User: The target is cobalamin adenosyltransferase: MTELTYSFQQNTVTLDLAKKMLEKAEEKGKELGMKFAISIVDKAGNLKAFSAMDGAPVLALEIAQNKAFSAAAYNRATHEWYDRLKDDPPLMEGLVHTNRLVIFGGGYPIQLNGECIGGIGVSGGHYTHDMQVCEAALELLAETVKEA

The starting design is an 84-residue minibinder: SNTLKLVIDLKGEEITFEINLASPGVYVMVFGKAGGFLTVSVSKDEVKVTIAGREDAEEEDRETLRRVARRVRRAYRRVRRRLQ

Backbone model:
């Protein structure tokens, strides 16, 4: 009989990184001429940091948080759901009623060394623009490495 | 398959990474012992691979990361041709 393992360790995003990701996302939003809500969640899907640019649509605040949660909870970018669901109508129709699940673009897992350490979610424009803002924030990791 | 699995070992630090080359995503690898860093950014129309390192990183380790970058770019071109 194999011995029982009682616990395991997981890594999660730091506040310092989350704040820098918010700044980068806001810069990208200004570049696009758009107003976004931007949410970072930790490994457990709990809110870590949040910003709402002045003028962001009110519904975007909740949607950004749900996108970040969805991405971290499933370790899957929210835009990847549609391809899995488009040929399975019962599953698609059922999943969209699941609390906090978002199946369109604008949520990404934050991955480091093959481990998901949190999620980022952006809402405020068409989801293709939301995705660009997420990607800009995620690419900050490469820029930070160069400076170190 | 549209996924590339990478297993990279530098100075005894082994990192396994699976990259979905058919879907936008950002993947970051940090090799603290070797002082090397690799980022893969997949977008709809291109893949960007960035290699960085501390000044004291060994050339052998830098070359290993360059080989990984070439593998990623070749795999991306294969996936793109298949999706056309």
């Amino acid at each position: 009989m194999t011995e029982l393992t009682y616990s395991f360790q997981q890594n999660t995003v730091t506040l310092d990184l989350a704040k820098k990701m918010l700044e980068k996302a806001e810069e990208k939003g200004k570049e696009l001429g758009m107003k976004f809500a931007i949410s970072i969640v930790d490994k457990a899907g709990n809110l870590k940091a949040f910003s709402a640019m002045d003028g962001a649509p009110v519904l975007a605040l909740e949607i950004a948080q749900n996108k970040a949660f969805s991405a971290a909870a499933y370790n899957r970018a929210t835009h990847e759901w549609y391809d899995r669901l488009k040929d399975d109508p019962p599953l698609m129709e059922g999943l969209v009623h699941t609390n906090r699940l978002v199946i369109f673009g604008g949520g990404y897992p934050i991955q480091l060394n093959g481990e998901c350490i949190g999620g980022i979610g952006v809402s405020g424009g068409h989801y293709t623009h939301d995705m660009q803002v997420c990607e800009a924030a995620l690419e900050l990791l490469a820029e930070t490495v160069k400076e170190a | 398959s549209n996924t590339l699995k990478l297993v990279i070992d530098l100075k005894g630090e082994e990192i396994t990474f699976e990259i979905n080359l058919a879907s936008p995503g950002v993947y970051v690898m940090v090799f603290g012992k070797a002082g090397g860093f690799l980022t893969v950014s997949v977008s709809k129309d291109e893949v960007k691979v960035t290699i960085a390192g501390r000044e004291d990183a060994e050339e052998e380790d830098r070359e290993t990361l360059r080989r990984v970058a070439r593998r990623v770019r070749r795999a991306y071109r294969r996936v793109r041709r298949r999706l056309q």

Where do they meet?

Reply: The binder's sheet lies against a target helix bearing acidic Glu135 and Glu139 and nonpolar Leu138, Leu141, Ala142 and Val145. It also meets target Gln111 through Gly114, while a binder loop reaches target His79 and Glu80. All structures and binding effects here are computed, not measured.

User: Binder Phe17 rests against target Asn113 and Gly114. Does changing phenylalanine 17 to histidine make it bind less or more avidly?

Reply: Less avidly, by prediction. No reliable pose emerges, so the contacts cannot say why. The start remains the working design.

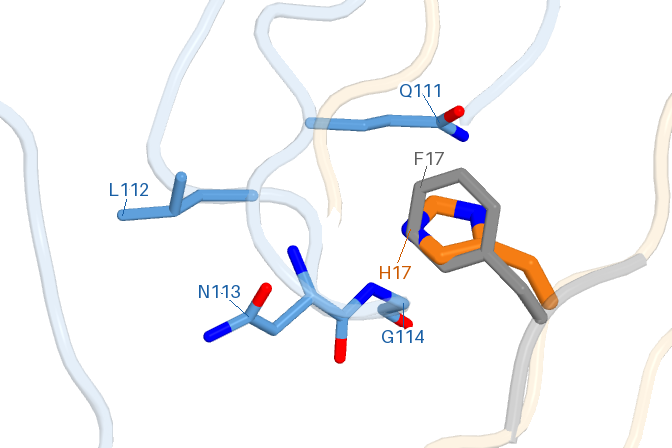
Phenylalanine 17 to histidine near target Asn113 and Gly114, with the old side chain gray, the new orange and target residues blue. These views use one predicted model apiece and draw its polar contacts as dashes; the text follows the consensus of the predictions, so the two can differ.

User: Binder Phe37 touches target Val145, and binder Lys48 forms a salt bridge with target Glu139. Is the binder worse after phenylalanine 37 to valine plus lysine 48 to tyrosine?

Reply: Yes, it is predicted to bind far worse, with no dependable pose. Losing the salt bridge may contribute, but the two changes cannot be separated.

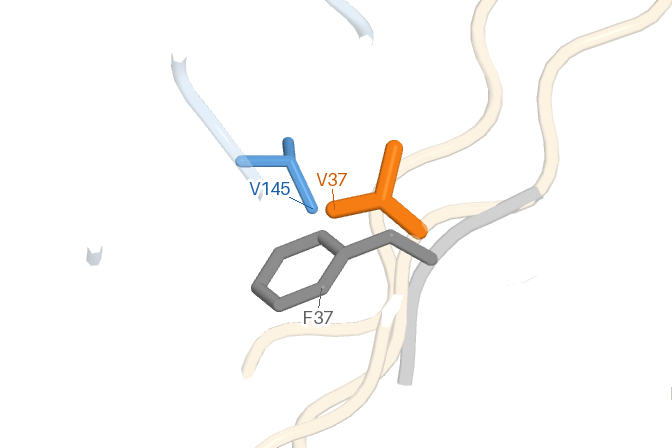
Phenylalanine 37 to valine near target Val145, overlaid on the earlier pose.

User: Is the interaction likely to be reinforced by changing only that bridging residue, lysine 48 to glutamate?

Reply: No, it is predicted to be severely undermined. The pose is uncertain, but an acid facing target Glu139 probably turns attraction into repulsion.

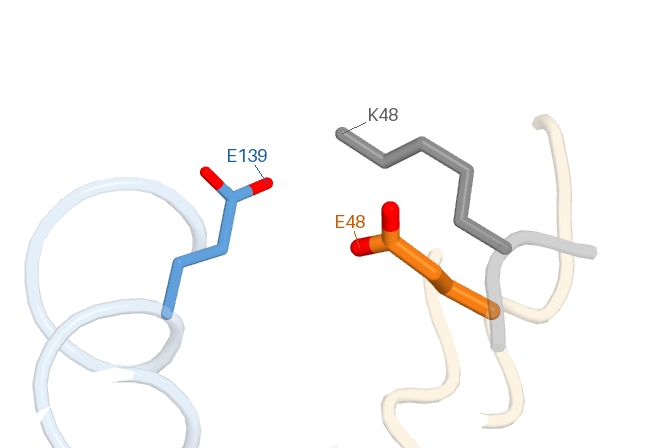
Lysine 48 to glutamate near target Glu139.

User: Binder Val28 nestles against target Leu112 and Leu141 and pairs backbones with Asn113. Can I order valine 28 to asparagine without losing binding?

Reply: No, predicted binding drops sharply, and no clear pose forms. A polar amide presumably suits those leucines poorly.

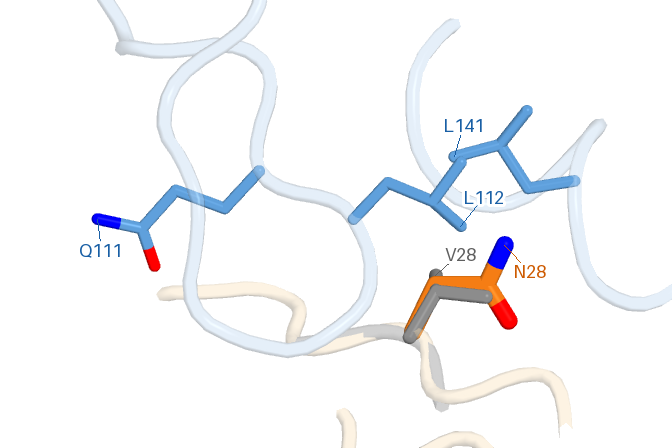
Valine 28 to asparagine near target Leu112 and Leu141, overlaid on the earlier pose.

User: Against those same leucines, is binding worse or better with valine 28 to tyrosine?

Reply: Far worse, as modelled, again without a trustworthy pose. The ring is probably too bulky so close to the paired backbones.

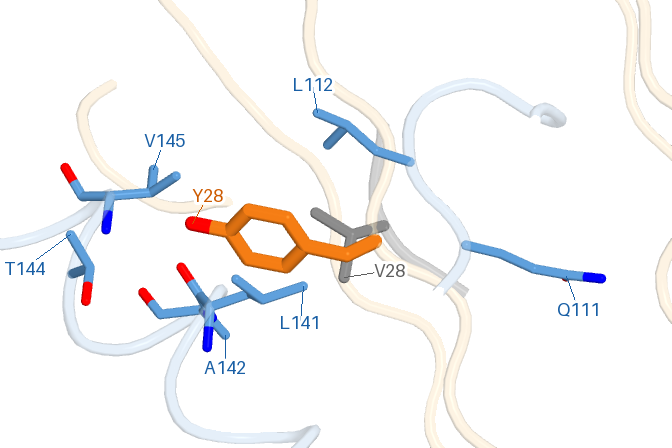
Valine 28 to tyrosine near target Leu112, Leu141 and Val145, overlaid on the earlier pose.

User: Binder Gly36 has no steady target contact, while its neighbor Phe37 meets target Val145. Does glycine 36 to leucine plus phenylalanine 37 to alanine bind less or more avidly?

Reply: Far more avidly, by prediction, and this becomes the working design. Leu36 grazes target Val145, and Ala37 fits against Ala142 and Val145, although binder Ser23 loses its hydrogen bond to target Glu80. Alanine may let the helix sit closer, and leucine may steady the strand, but neither can be credited alone.

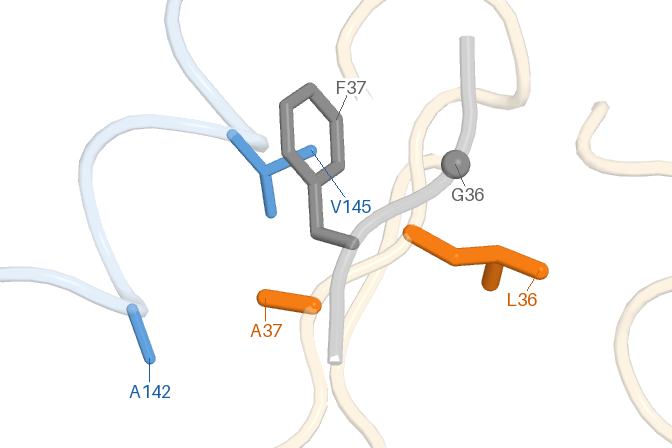
Glycine 36 to leucine and phenylalanine 37 to alanine near target Ala142 and Val145.

User: Binder Val26 now contacts target Glu135 and Leu138, and binder Met29 brushes target Asn113. Is the binder worse after valine 26 to arginine plus methionine 29 to asparagine?

Reply: Yes, predicted binding is worse. Arg26 keeps only target Leu138, forming no salt bridge, and Asn29 skims target Asn113 and Gly114. Binder Phe17 loses those two partners, and binder Ser41 loses its hydrogen bond to target Glu139. Either change could be unsettling the sheet's fit.

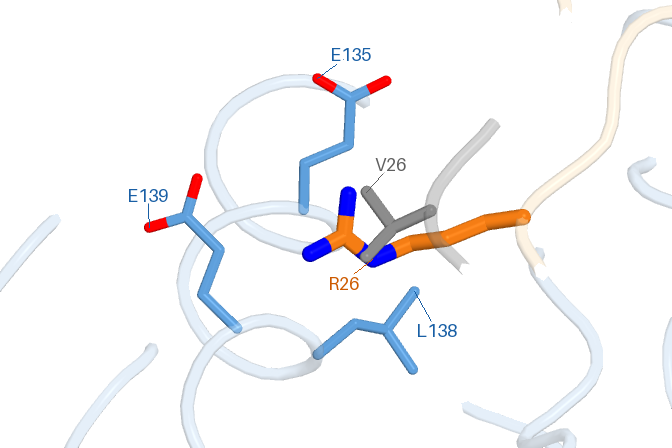
Valine 26 to arginine near target Glu135, Leu138 and Glu139.

User: Binder Val30 touches target Leu112 and Val145, and its backbone hydrogen-bonds to Asn113. Is valine 30 to phenylalanine likely to reinforce the interaction?

Reply: No, the modelled interaction is greatly undermined. Phe30 keeps the hydrogen bond and target Val145 but leaves Leu112, and binder Val28 loses target Ala142. The ring probably wedges the surfaces apart.

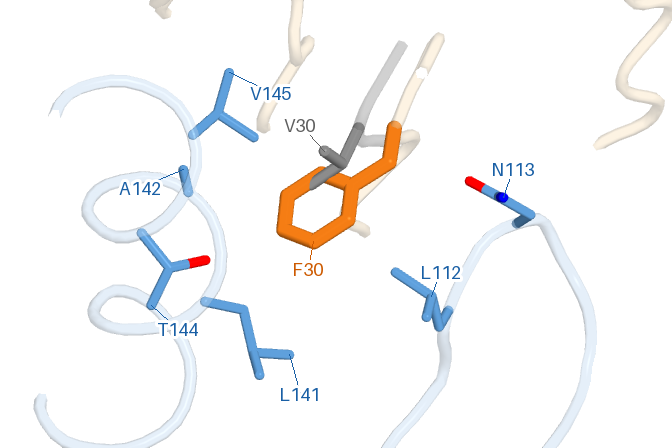
Valine 30 to phenylalanine near target Leu112, Asn113 and Val145.

User: Back at binder Val26, against target Glu135 and Leu138, can I order valine 26 to tryptophan without worrying about binding?

Reply: No, binding is expected to drop. Trp26 adds target Tyr108 and Glu139, and binder Ser23 and Tyr27 gain contacts with target Glu80 and Gln111, respectively. However, binder Ser23 and Pro24 lose their hydrogen bonds to target His79, and Pro24 leaves target Met131. Displacing that loop seems to outweigh the gains.

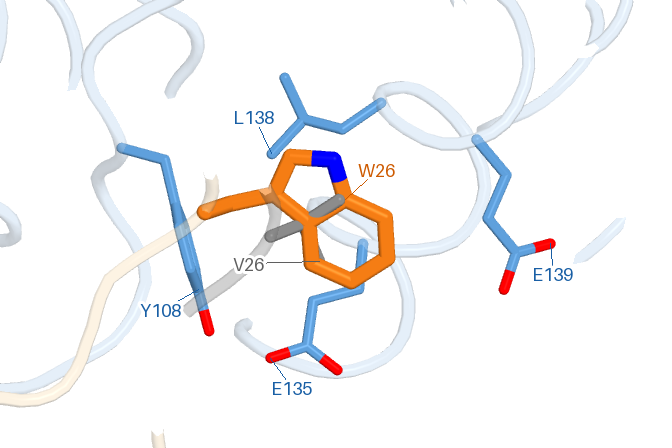
Valine 26 to tryptophan near target Tyr108, Glu135, Leu138 and Glu139.

User: Binder Met29 only brushes target Asn113. Is binding worse or better with methionine 29 to serine?

Reply: Neither; predicted binding is about the same, so methionine stays. Ser29 also brushes target Asn113, though binder Phe17 loses target Asn113 and Gly114. Side chain 29 appears to contribute little.

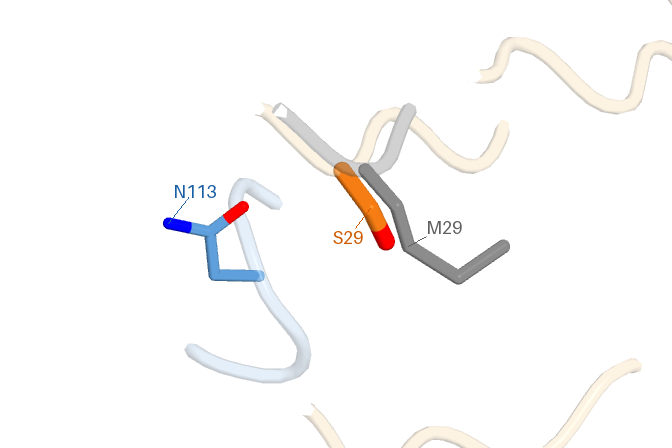
Methionine 29 to serine near target Asn113.

User: Binder Val28 now sits against target Leu141 and Ala142. Does the valine 28 to glutamate variant bind less or more avidly than the working design?

Reply: Less avidly, as computed. Glu28 keeps target Leu141 and the backbone pairing with Asn113, but loses Ala142, which binder Ala52 picks up. Binder Val30 also loses target Val145. Placing a charge in this nonpolar patch is probably costly.

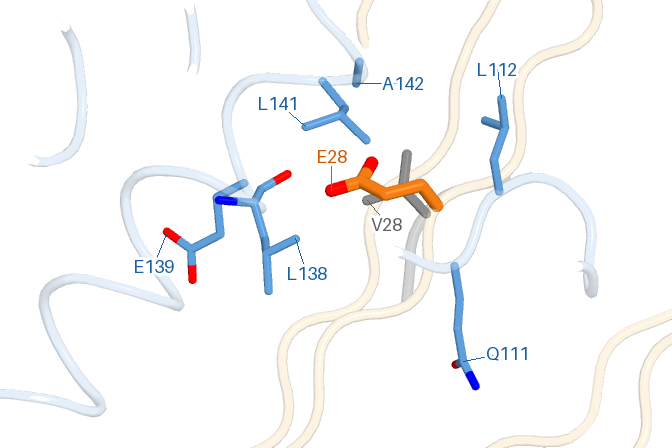
Valine 28 to glutamate near target Leu112, Leu141 and Ala142.

User: Binder Ile15 leans on target Asn113, and binder Val30 on target Leu112 and Val145. Is the binder worse after isoleucine 15 to serine plus valine 30 to glutamine?

Reply: Yes, far worse in the predictions. Ser15 scarcely reaches target Asn113. Gln30 keeps target Leu112 and Asn113 and hydrogen-bonds to the backbone of Leu141 and Thr144, but loses Val145, while binder Ala37 loses target Ala142. The new bonds apparently cannot repay the lost packing, though either change may be responsible.

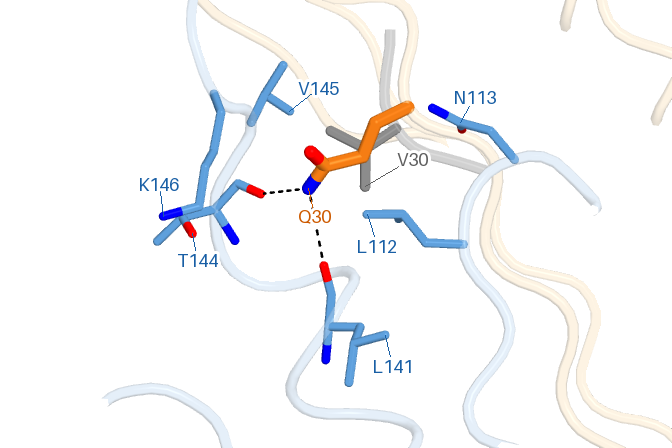
Valine 30 to glutamine near target Leu112, Leu141, Thr144 and Val145.

User: Binder Phe31 lightly touches target Val145, and binder Thr39 grazes target Glu139 and Ala142. Is phenylalanine 31 to tryptophan plus threonine 39 to histidine likely to reinforce the interaction?

Reply: No, it is predicted to weaken greatly. Trp31 has no lasting contact, and His39 presses on target Glu139 and Ala142. Binder Ser41 loses its bond to Glu139, and binder Phe17 slips off target Asn113 and Gly114. Histidine may crowd the helix, but its effect is not isolated.

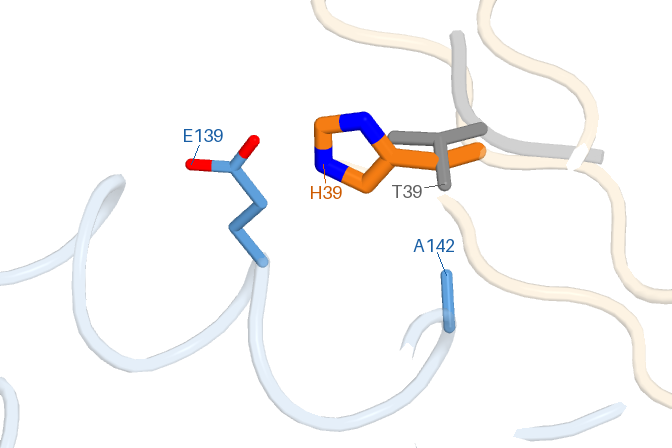
Threonine 39 to histidine near target Glu139 and Ala142.

User: Binder Phe17 currently lies against target Gln111, Asn113 and Gly114. Can I order phenylalanine 17 to glutamine without losing binding?

Reply: Yes, predicted binding improves, and the change joins the working design. Gln17 hydrogen-bonds to target Gln111 and the backbone of Gly114. Since histidine fares worse in the starting design, the amide's reach and geometry probably matter more than polarity alone.

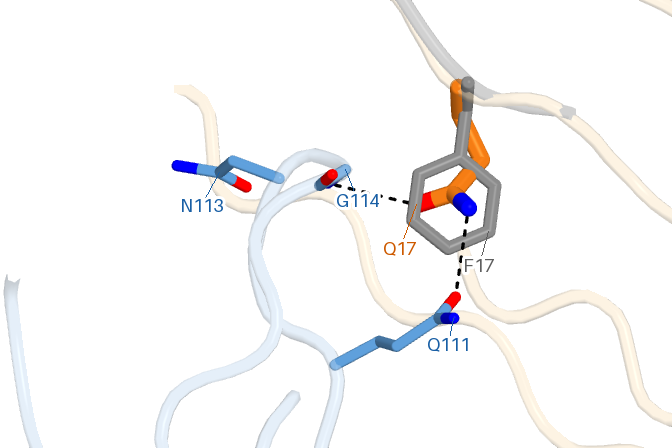
Phenylalanine 17 to glutamine near target Gln111, Asn113 and Gly114.

User: Binder Ser41 hydrogen-bonds to target Glu139. Is binding worse or better with serine 41 to lysine?

Reply: Better, as modelled, so it is carried forward. Lys41 lies along target Glu135 and forms salt bridges with both Glu135 and Glu139, while binder Lys48 gives up its bridge. Position 41 seems better placed to serve this acidic pair.

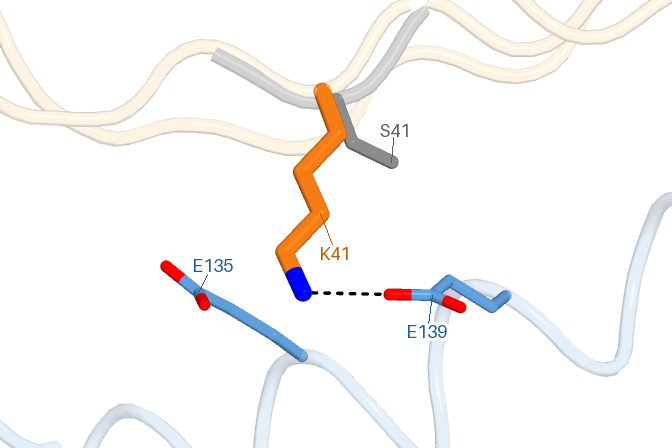
Serine 41 to lysine near target Glu135 and Glu139.

User: Binder Asn20 just reaches target Glu80. Does the asparagine 20 to lysine variant bind less or more avidly?

Reply: About equally avidly, by prediction, so asparagine stays. Lys20 forms a salt bridge with target Glu80 but approaches the target's positive Arg76, and binder Ser23 stops resting on Glu80. These effects plausibly cancel.

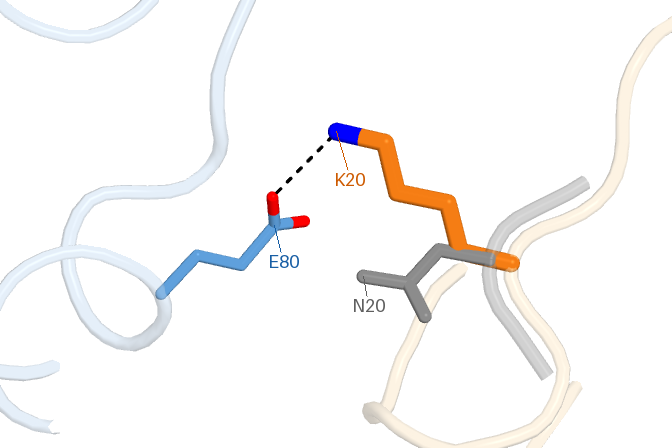
Asparagine 20 to lysine near target Glu80.

User: Which design ranks best overall?

Reply: The one combining phenylalanine 17 to glutamine, glycine 36 to leucine, phenylalanine 37 to alanine and serine 41 to lysine. It is predicted to bind far better than the start, with a confidently modelled interface: SNTLKLVIDLKGEEITQEINLASPGVYVMVFGKAGLALTVKVSKDEVKVTIAGREDAEEEDRETLRRVARRVRRAYRRVRRRLQ

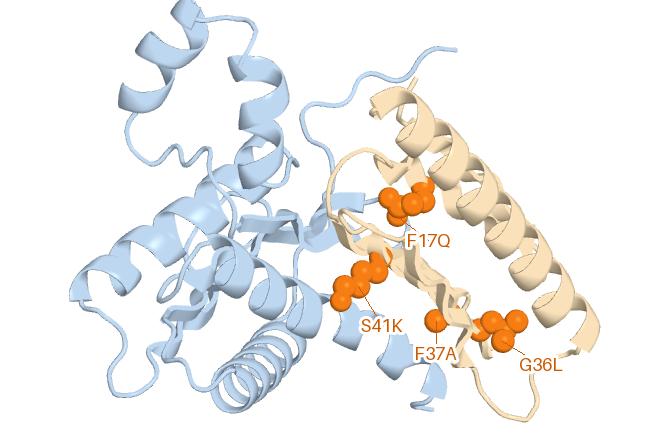
The final complex, with the target pale blue, the binder pale orange and side chains that differ from the start as orange spheres.

User: What does this target want from a binder?

Reply: The predictions favor compact nonpolar side chains at the center: valines at binder positions 26, 28 and 30, and Ala37 accompanied by Leu36, covering target Leu112, Leu138, Leu141, Ala142 and Val145. Binder backbone hydrogen bonds anchor positions 28 and 30 to target Asn113, which binder Ile15 also touches, while binder Ser23 and Pro24 hold target His79.

Around that center, they favor glutamine at binder position 17 for target Gln111 and Gly114, and lysine at 41 for target Glu135 and Glu139. They disfavor large rings at binder positions 26, 28 and 30, polar or charged groups at 28, and an acid at 48. Extra contacts offer little predicted benefit when they displace the binder's loop or its central packing.